Researcher: The target is a winged helix-turn-helix transcriptional regulator from Salipaludibacillus, and the binder is a nanobody.
Target sequence: MKVANSKSLTDYAQLFKLMNDENRLKILLYLNEKELCVCNIIDLLDMSQPAVSQHLKRLRDASLIKMRSHGQWKFYSLNERGPHSEFVKKILAELPSAREEVDALNSNGKLVICTTVE
Starting nanobody sequence: QVKLQESGGGLVQPGESLTLSCAVSVRGATILGMGWYRQAPGKQREMVASIYFDDDIYYLDSVKGRFTVSRDNTKNTVKLQMNSLKPEDTAIYYCNAGTHSSRLAYEYWGQGTQVTVSS

Computed backbone of the complex, before any changes:
Amino acid sequence: MKVANSKSLTDYAQLFKLMNDENRLKILLYLNEKELCVCNIIDLLDMSQPAVSQHLKRLRDASLIKMRSHGQWKFYSLNERGPHSEFVKKILAELPSAREEVDALNSNGKLVICTTVE
Amino acid sequence: QVKLQESGGGLVQPGESLTLSCAVSVRGATILGMGWYRQAPGKQREMVASIYFDDDIYYLDSVKGRFTVSRDNTKNTVKLQMNSLKPEDTAIYYCNAGTHSSRLAYEYWGQGTQVTVSS
């Protein structure tokens, strides 16, 4: 029996297959900057909601990202305690930073705020 | 803009069923989640059930197994099937939706429909 973060080549091949998508890499890079509501992710990717949903489901099913609900909103974050979490963080550190893209939504007045009502 | 209109409430006996319906009118927005809250007299409002954009579903523990939320995208409706009703289910039930447009995200509420389960 193998643990989730074992050194199995099958496990790593599955991770690389999952990460072999530009939009999924972008999602991971965005979430490396901060927790984001699904509406922010839709705006950043400029994709349809069903397409974004499929990417988020694949990342979540592989435990690379976490989700929490508050009201009618879903918020996503990088899973820093999941399988491969340290390896994924190292890969993301080598990629072009998404900091400016995330900041630009706020700075340009284009930030969509998914607020919770309490 | 989004408008929500509930229907289907009423007075029933314990163990009976009701179906609540919420008609959803959407212009220029995408619905990211929608469902039902309830508020009993003297109690805080609580989420009962919701269905999200990715078809994930939430149920309050006390209604799980008895209530079923569903949506019909072709008729822009969301429904709550309430089976095995108990007196503690007596409340005003509100339809609620979270939406997103290109620059804004808002939460919308219906006017509420009364469900009364006699004790």
């Amino acid at each position: 029996m193998k643990v989730a973060n074992s050194k199995s080549l099958t496990d790593y091949a599955q991770l690389f297959k999952l990460m072999n998508d530009e939009n999924r890499l972008k999602i991971l890079l965005y979430l490396n900057e901060k927790e984001l509501c699904v509406c922010n992710i839709i705006d950043l990717l400029d994709m349809s909601q069903p397409a974004v949903s499929q990417h988020l489901k694949r990342l979540r099913d592989a435990s690379l990202i976490k989700m929490r609900s508050h009201g009618q909103w879903k918020f996503y974050s990088l899973n820093e305690r999941g399988p491969h979490s340290e390896f994924v963080k190292k890969i993301l550190a080598e990629l072009p930073s998404a900091r400016e893209e995330v900041d630009a939504l706020n700075s340009n007045g284009k930030l969509v705020i998914c607020t919770t009502v309490e | 803009q989004v408008k929500l209109q509930e229907s289907g409430g009423g007075l029933v006996q314990p163990g009976e069923s009701l179906t609540l319906s919420c008609a959803v009118s959407v212009r220029g927005a995408t619905i990211l989640g929608m469902g039902w809250y309830r508020q009993a007299p003297g109690k805080q409002r609580e989420m009962v059930a919701s269905i999200y954009f990715d078809d994930d579903i939430y149920y309050l523990d006390s209604v799980k197994g008895r209530f079923t939320v569903s949506r019909d995208n072709t008729k822009n409706t969301v429904k709550l099937q309430m089976n095995s009703l108990k007196p503690e289910d007596t409340a005003i039930y509100y339809c609620n939706a979270g939406t997103h447009s290109s620059r804004l995200a808002y939460e919308y509420w219906g006017q509420g429909t009364q469900v009364t389960v006699s004790s």
Everything we discuss, the structures of the complexes as well as the binding outcomes, is computed from models of target and binder, not measured.

Researcher: Counting residues straight along each chain, the first candidate is G98F + R103T, both in the nanobody's CDR3. G98 makes only slight contact with the target's Q72 and W73, and R103 only brushes the target's V112. Is the G98F + R103T variant going to bind the target worse?

Modeller: Yes, much worse, by prediction. The model gives no trustworthy placement for either new side chain, so I can't describe new contacts. One possible reason is that phenylalanine puts a bulky ring where glycine had no side chain, but the two mutations can't be separated. The starting design stays the best design so far.

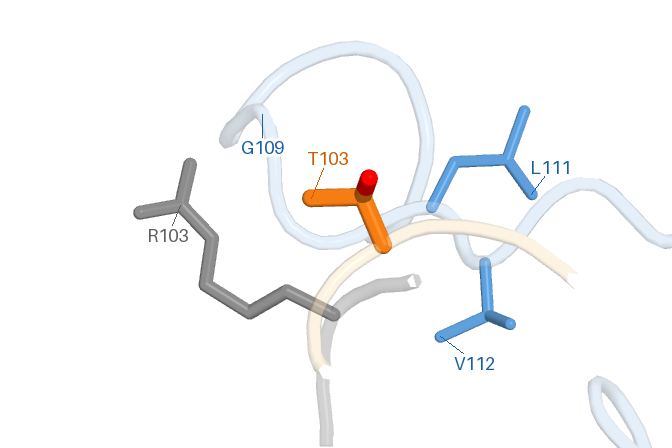
R103T laid onto the earlier design's pose, with the old side chain in gray, the new one in orange and the target's G109, L111 and V112 in blue. These views use one predicted model apiece and draw its polar contacts as dashes; a bond that most other predictions lack is treated as absent in the text.

Researcher: Next is L32W + R103Y. L32, in CDR1, packs against the target's C39 and W73; R103 has that slight touch on V112. Tell me plainly whether L32W + R103Y helps or harms the binder's binding.

Modeller: It harms it, and the predicted loss is large. Again the modelled pose is too uncertain to read contacts from. Tryptophan is much bigger than leucine and may crowd the site, though R103Y could share the blame. Neither mutation is kept.

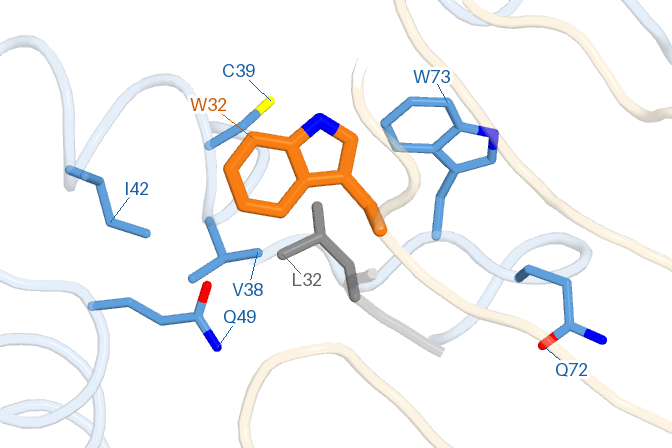
L32W, with the target's V38, C39, I42, Q49, Q72 and W73.

Researcher: What happens to binding if we go with L32F + T99N? L32 is the same residue on C39 and W73, and T99, in CDR3, just grazes the target's W73.

Modeller: Binding gets far weaker in the prediction, and the pose can't be relied on here either. That is two larger aromatic residues at position 32 in losing candidates, which hints at a size limit, but each had a partner mutation. The starting design still leads.

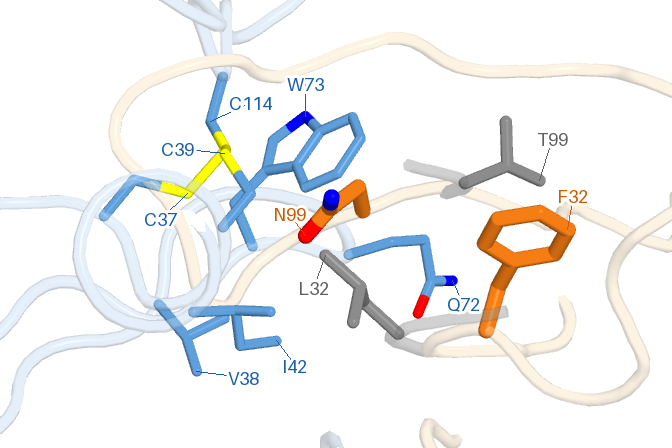
L32F and T99N laid onto the earlier design's pose, with the target's C37, V38, C39, I42, Q72, W73 and C114.

Researcher: Now a single mutation, L32M, replacing that same leucine on C39 and W73. Would you expect L32M to destabilise the binder–target complex?

Modeller: No, the complex is likely stabilised. M32 keeps the contacts with C39 and W73 and also packs against the target's V38. A likely reason is that methionine is greasy like leucine but slimmer than an aromatic ring, which suits these largely nonpolar neighbours. Nothing else changed, so the predicted gain belongs to L32M, and M32 is carried forward.

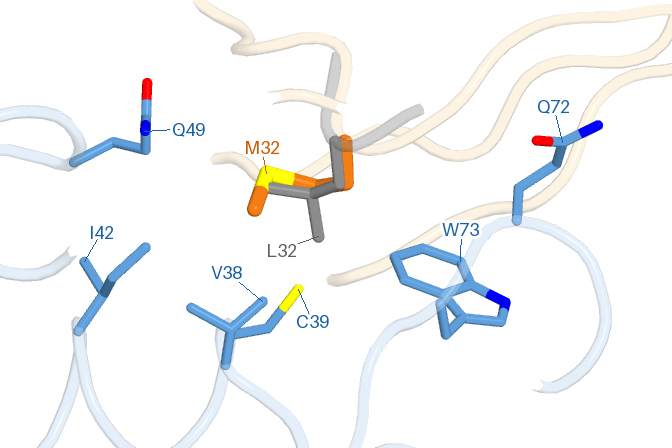
L32M, with the target's V38, C39, I42, Q49, Q72 and W73.

Researcher: On top of M32, the candidate is G35A + G98K. G35, in CDR1, lightly touches the target's Q72, and G98 lightly touches Q72 and W73. Is the G35A + G98K variant going to bind the target worse?

Modeller: Yes, far worse, as predicted. No dependable pose comes out, so there are no new contacts to report. Both mutations add a side chain where glycine had none, and there may be no room for it. This is the second replacement of G98 to fail, though never on its own. The M32 design remains the best.

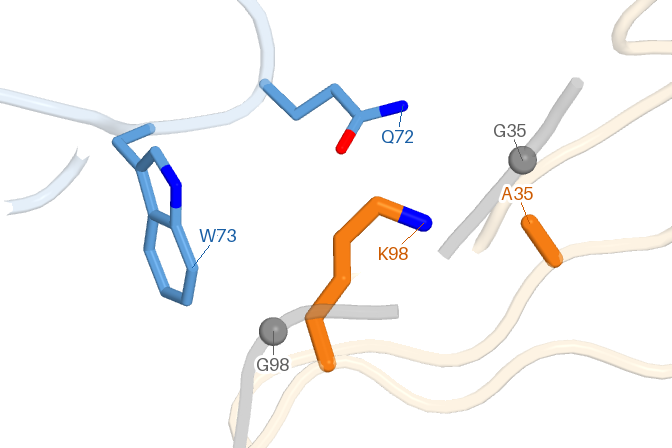
G35A and G98K, with the target's Q72 and W73.

Researcher: The next candidate is Y52Q + Y106W. Y52, in CDR2, packs on the target's S69, Q72 and K74, and its side chain hydrogen-bonds to the backbone of G71. Y106, in CDR3, has a slight contact with W73. Tell me plainly whether Y52Q + Y106W helps or harms the binder's binding.

Modeller: It harms it badly, according to the model, which can't place the new side chains with confidence. Glutamine is polar but has no ring, so it probably can't replace the broad packing of Y52. How much Y106W adds to the loss is unknown. Both tyrosines stay.

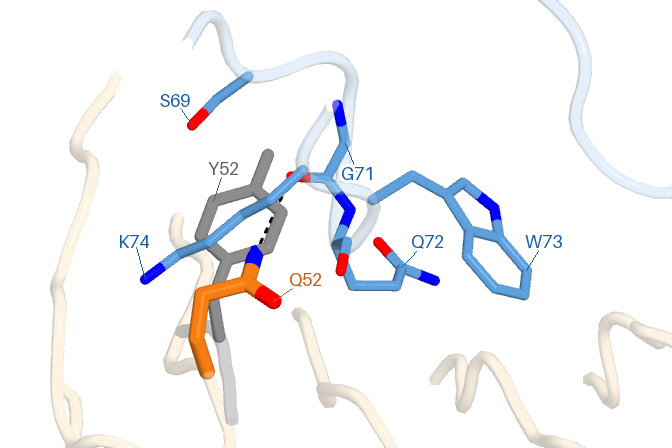
Y52Q, with the target's S69, G71, Q72, W73 and K74.

Researcher: What happens to binding if we go with T99I + R103Y? T99 still only grazes W73. In the current model, R103 makes a backbone hydrogen bond to the target's D43 and packs on D43 and K110, which puts two positive charges close together.

Modeller: It is predicted to improve. Y103 keeps the backbone hydrogen bond to D43, adds one from its side chain to D43's backbone, and packs on D43 and L105. I99 does no more than T99 did. The visible changes are at 103, where tyrosine can both pack and hydrogen-bond, but the gain belongs to the pair. I99 and Y103 join M32 in the best design so far.

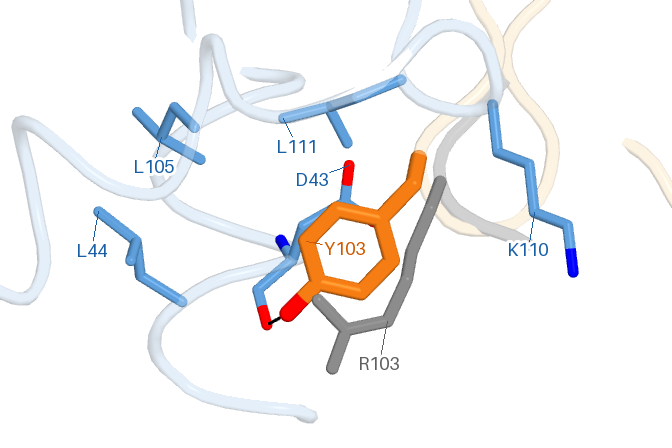
R103Y, with the target's D43, L44, L105, K110 and L111.

Researcher: Then M32F + A105V. M32 now packs on C39 and W73, and A105, in CDR3, packs on W73. Would you expect M32F + A105V to destabilise the binder–target complex?

Modeller: Yes, the complex is likely strongly destabilised. F32 actually gains contacts, reaching V38 and I42 as well as C39 and W73. But V105 leaves W73 for V112, the binder's H100 swaps I42 for W73, and Y103 loses its backbone hydrogen bond to D43 and its packing there. The added bulk may push the loops out of place, though I can't say which mutation does it. M32 and A105 are retained.

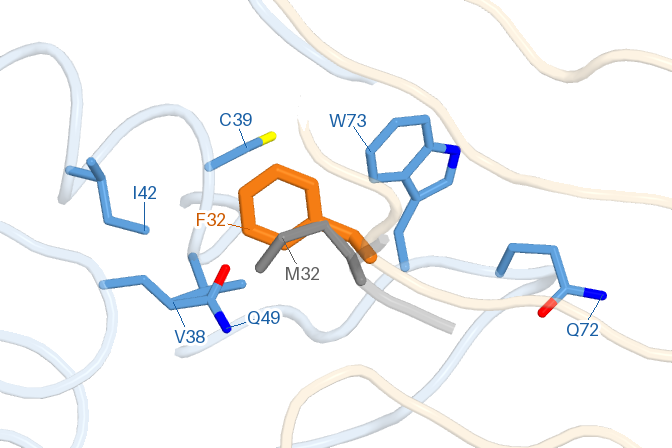
M32F, with the target's V38, C39, I42, Q49, Q72 and W73.

Researcher: Is the D56N + A97L variant going to bind the target worse? D56, in CDR2, packs on the target's K74 and forms a salt bridge with it, while A97, in CDR3, barely reaches Q72.

Modeller: Yes, worse, by prediction, though this isn't one of the large losses. N56 still hydrogen-bonds to K74, but without a negative charge it can't form the salt bridge, which may explain part of the drop. L97 gains nothing clear on Q72, and its share is unknown. Neither mutation is adopted.

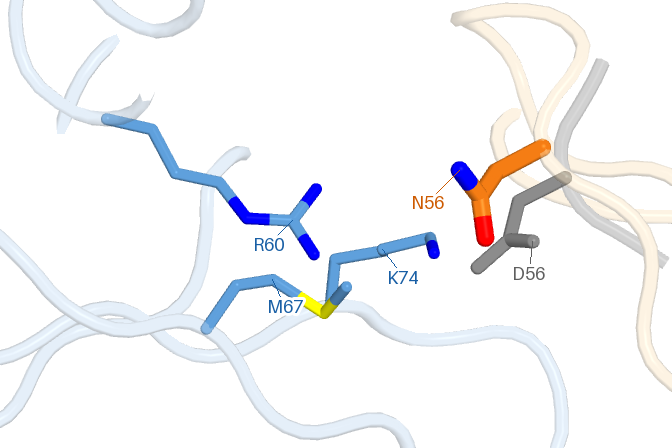
D56N, with the target's R60, M67 and K74.

Researcher: Tell me plainly whether T30S helps or harms the binder's binding. T30, in CDR1, has one faint contact, with the target's Q49.

Modeller: Neither, really; the prediction is about level. S30 has no lasting contact with the target. Both residues are small and polar, and so faint a contact probably contributed little. With no gain to keep, T30 stays.

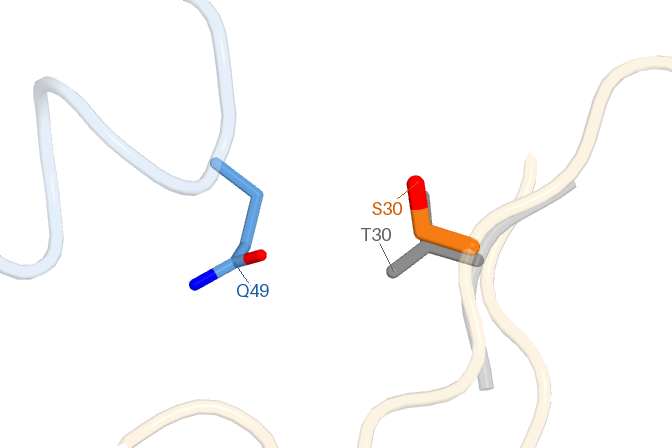
T30S, with the target's Q49.

Researcher: What happens to binding if we go with Y106E + E107D? Y106 skims W73, and its CDR3 neighbour E107 both hydrogen-bonds to W73 and packs on it.

Modeller: Binding is expected to get weaker. Yet E106 still skims W73, and D107 still hydrogen-bonds to it and packs on it. The contacts don't explain the loss, so I won't assign it to either mutation. The best design so far is unchanged.

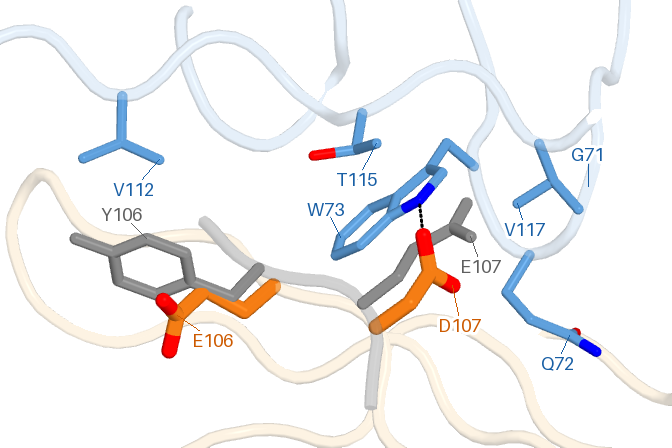
Y106E and E107D, with the target's G71, Q72, W73, V112, T115 and V117.

Researcher: Would you expect L104Y + Y106R to destabilise the binder–target complex? L104, in CDR3, packs on the target's V112, and Y106 has its light touch on W73.

Modeller: No, complex stability likely stays the same. That is surprising from the contacts: Y104 loses its steady hold on the target, R106 only matches the old light touch, and Y103 loses its backbone hydrogen bond to D43 and its packing there. Nothing in the model shows what makes up for this. L104 and Y106 are kept.

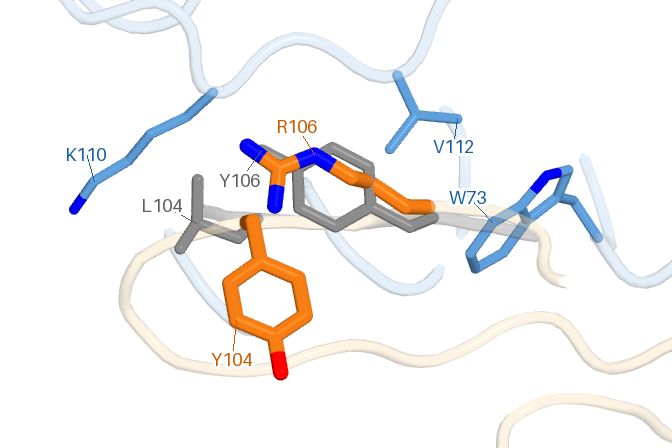
L104Y and Y106R, with the target's W73, K110 and V112.

Researcher: Now Y103K alone. Y103 packs on D43 and L105 and hydrogen-bonds to D43 through its backbone, and to D43's backbone through its side chain. Is the Y103K variant going to bind the target worse?

Modeller: No, about equally, in the prediction. K103 still packs on D43 and makes a backbone hydrogen bond to K110, but the L105 packing and both earlier hydrogen bonds go. Lysine's positive charge beside acidic D43 may offset that. It is also a warning against crediting the earlier gain to tyrosine's contacts alone. Y103 stays in the best design so far.

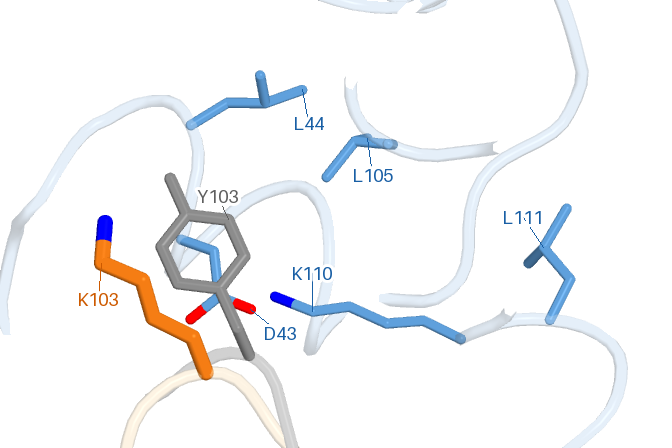
Y103K, with the target's D43, L44, L105, K110 and L111.

Researcher: Tell me plainly whether G33A + G35D helps or harms the binder's binding. Both glycines are in CDR1, and both have only slight contact with Q72.

Modeller: It harms it, with a large predicted loss and no pose worth interpreting. Side chains, even a small one at 33, may not fit here. G35 has now been replaced in two failing candidates, each time alongside another mutation. Both glycines remain.

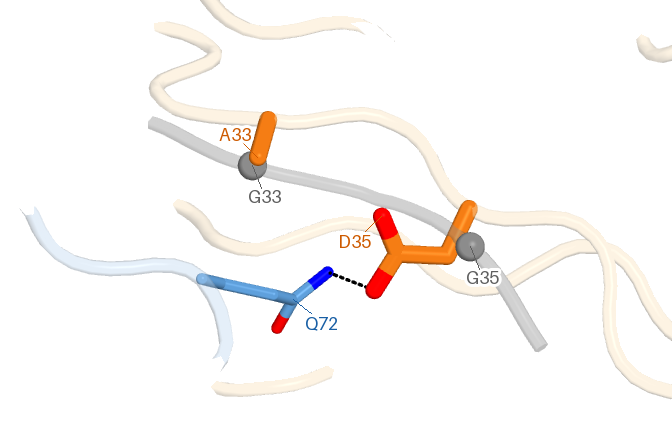
G33A and G35D, with the target's Q72.

Researcher: What happens to binding if we go with D56W, on its own this time? D56 is the residue with the salt bridge to K74.

Modeller: Nothing really; it is predicted to be roughly unchanged. W56 gives up K74 and packs on the target's M67 and S69 instead. Its large aromatic surface may compensate for the lost charge pair, something asparagine could not offer. So the salt bridge looks useful but replaceable. D56 is kept.

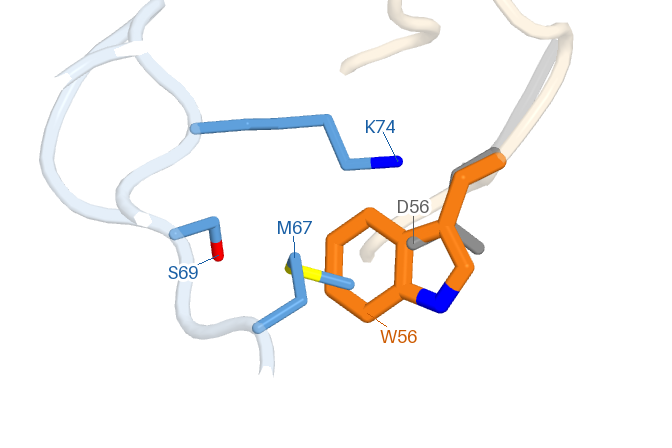
D56W, with the target's M67, S69 and K74.

Researcher: Would you expect G33R + Y106L to destabilise the binder–target complex? G33 and Y106 make only their slight contacts, with Q72 and W73 respectively.

Modeller: Yes, the complex is likely destabilised, and strongly. R33 does hydrogen-bond to Q72 and pack on it, and L106 grazes W73 and I113. But M34 loses its backbone hydrogen bond to Q72, S50 loses its hydrogen bond to Q72, and M47 no longer packs on G71. A long arginine may displace those neighbours, though Y106L can't be cleared. Neither goes forward.

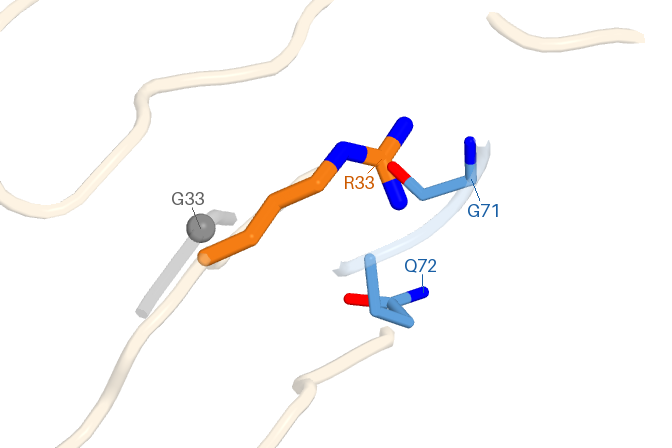
G33R, with the target's G71 and Q72.

Researcher: Then F53Y + E107L. F53, in CDR2, packs on the target's V38, Q49, S53 and K74, and E107 hydrogen-bonds to W73 and packs on it. Is the F53Y + E107L variant going to bind the target worse?

Modeller: No, better, by prediction. Y53 keeps V38, Q49 and K74 but drops S53. L107 gives up the hydrogen bond and packs on both Q72 and W73. Elsewhere, N96 gains a backbone hydrogen bond to Q72, and the side chain of H100 gains one to C39's backbone. Greasy leucine probably suits the face of W73 better than charged glutamate, but the two mutations share the credit. Both are carried forward.

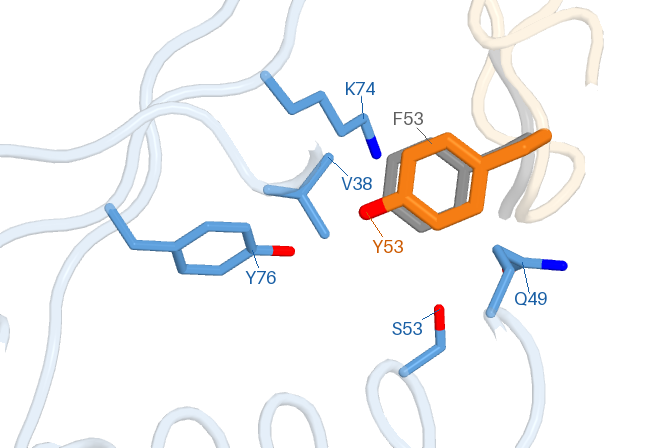
F53Y, with the target's V38, Q49, S53, K74 and Y76.

Researcher: Which design is the best overall?

Modeller: This last one, carrying L32M, F53Y, T99I, R103Y and E107L. It is predicted to bind far better than the starting design, and its interface is modelled with confidence.
Final nanobody sequence: QVKLQESGGGLVQPGESLTLSCAVSVRGATIMGMGWYRQAPGKQREMVASIYYDDDIYYLDSVKGRFTVSRDNTKNTVKLQMNSLKPEDTAIYYCNAGIHSSYLAYLYWGQGTQVTVSS

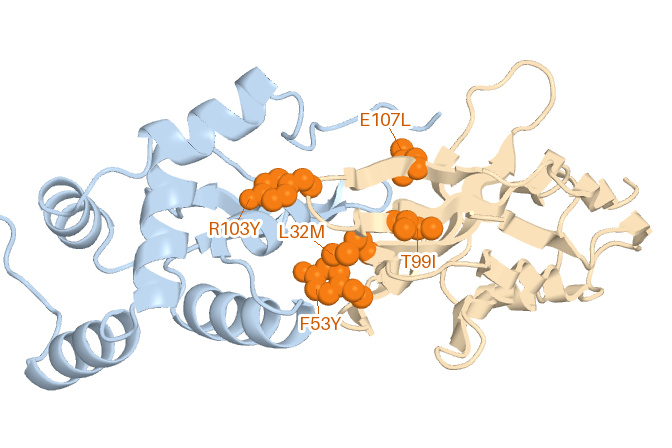
The whole final complex, with the target in pale blue, the binder in pale orange and the side chains that differ from the start as orange spheres.

Researcher: So what does this target want from a binder?

Modeller: The predictions favor a slim, greasy side chain at binder position 32, against the target's V38, C39 and W73. Methionine is the one clear single-mutation gain; phenylalanine and tryptophan appear only in heavily losing pairs. Near W73, leucine at 107 and a small alanine at 105 look suitable, though neither was tested alone.

Around the target's G71 and Q72, the interface relies on M34, M47, S50, Y52 and N96. Keep Y52, since its ring packs and its hydroxyl hydrogen-bonds, and leave G33, G35 and G98 as glycines: every candidate that replaced one lost heavily, always with a second mutation present.

For the target's K74, acids at 54 and 56 give salt bridges, and an aromatic at 53 packs alongside. At 56, tryptophan does about as well by packing elsewhere, while asparagine appears only in a losing pair. By the target's D43, H100 hydrogen-bonds, and 103 accepts tyrosine or lysine about equally.

What to avoid is bulk where the loops sit close to the target. F32 and R33 both gained contacts of their own in candidates that lost others and were predicted far worse, so a new contact counts only if the rest of the interface survives it.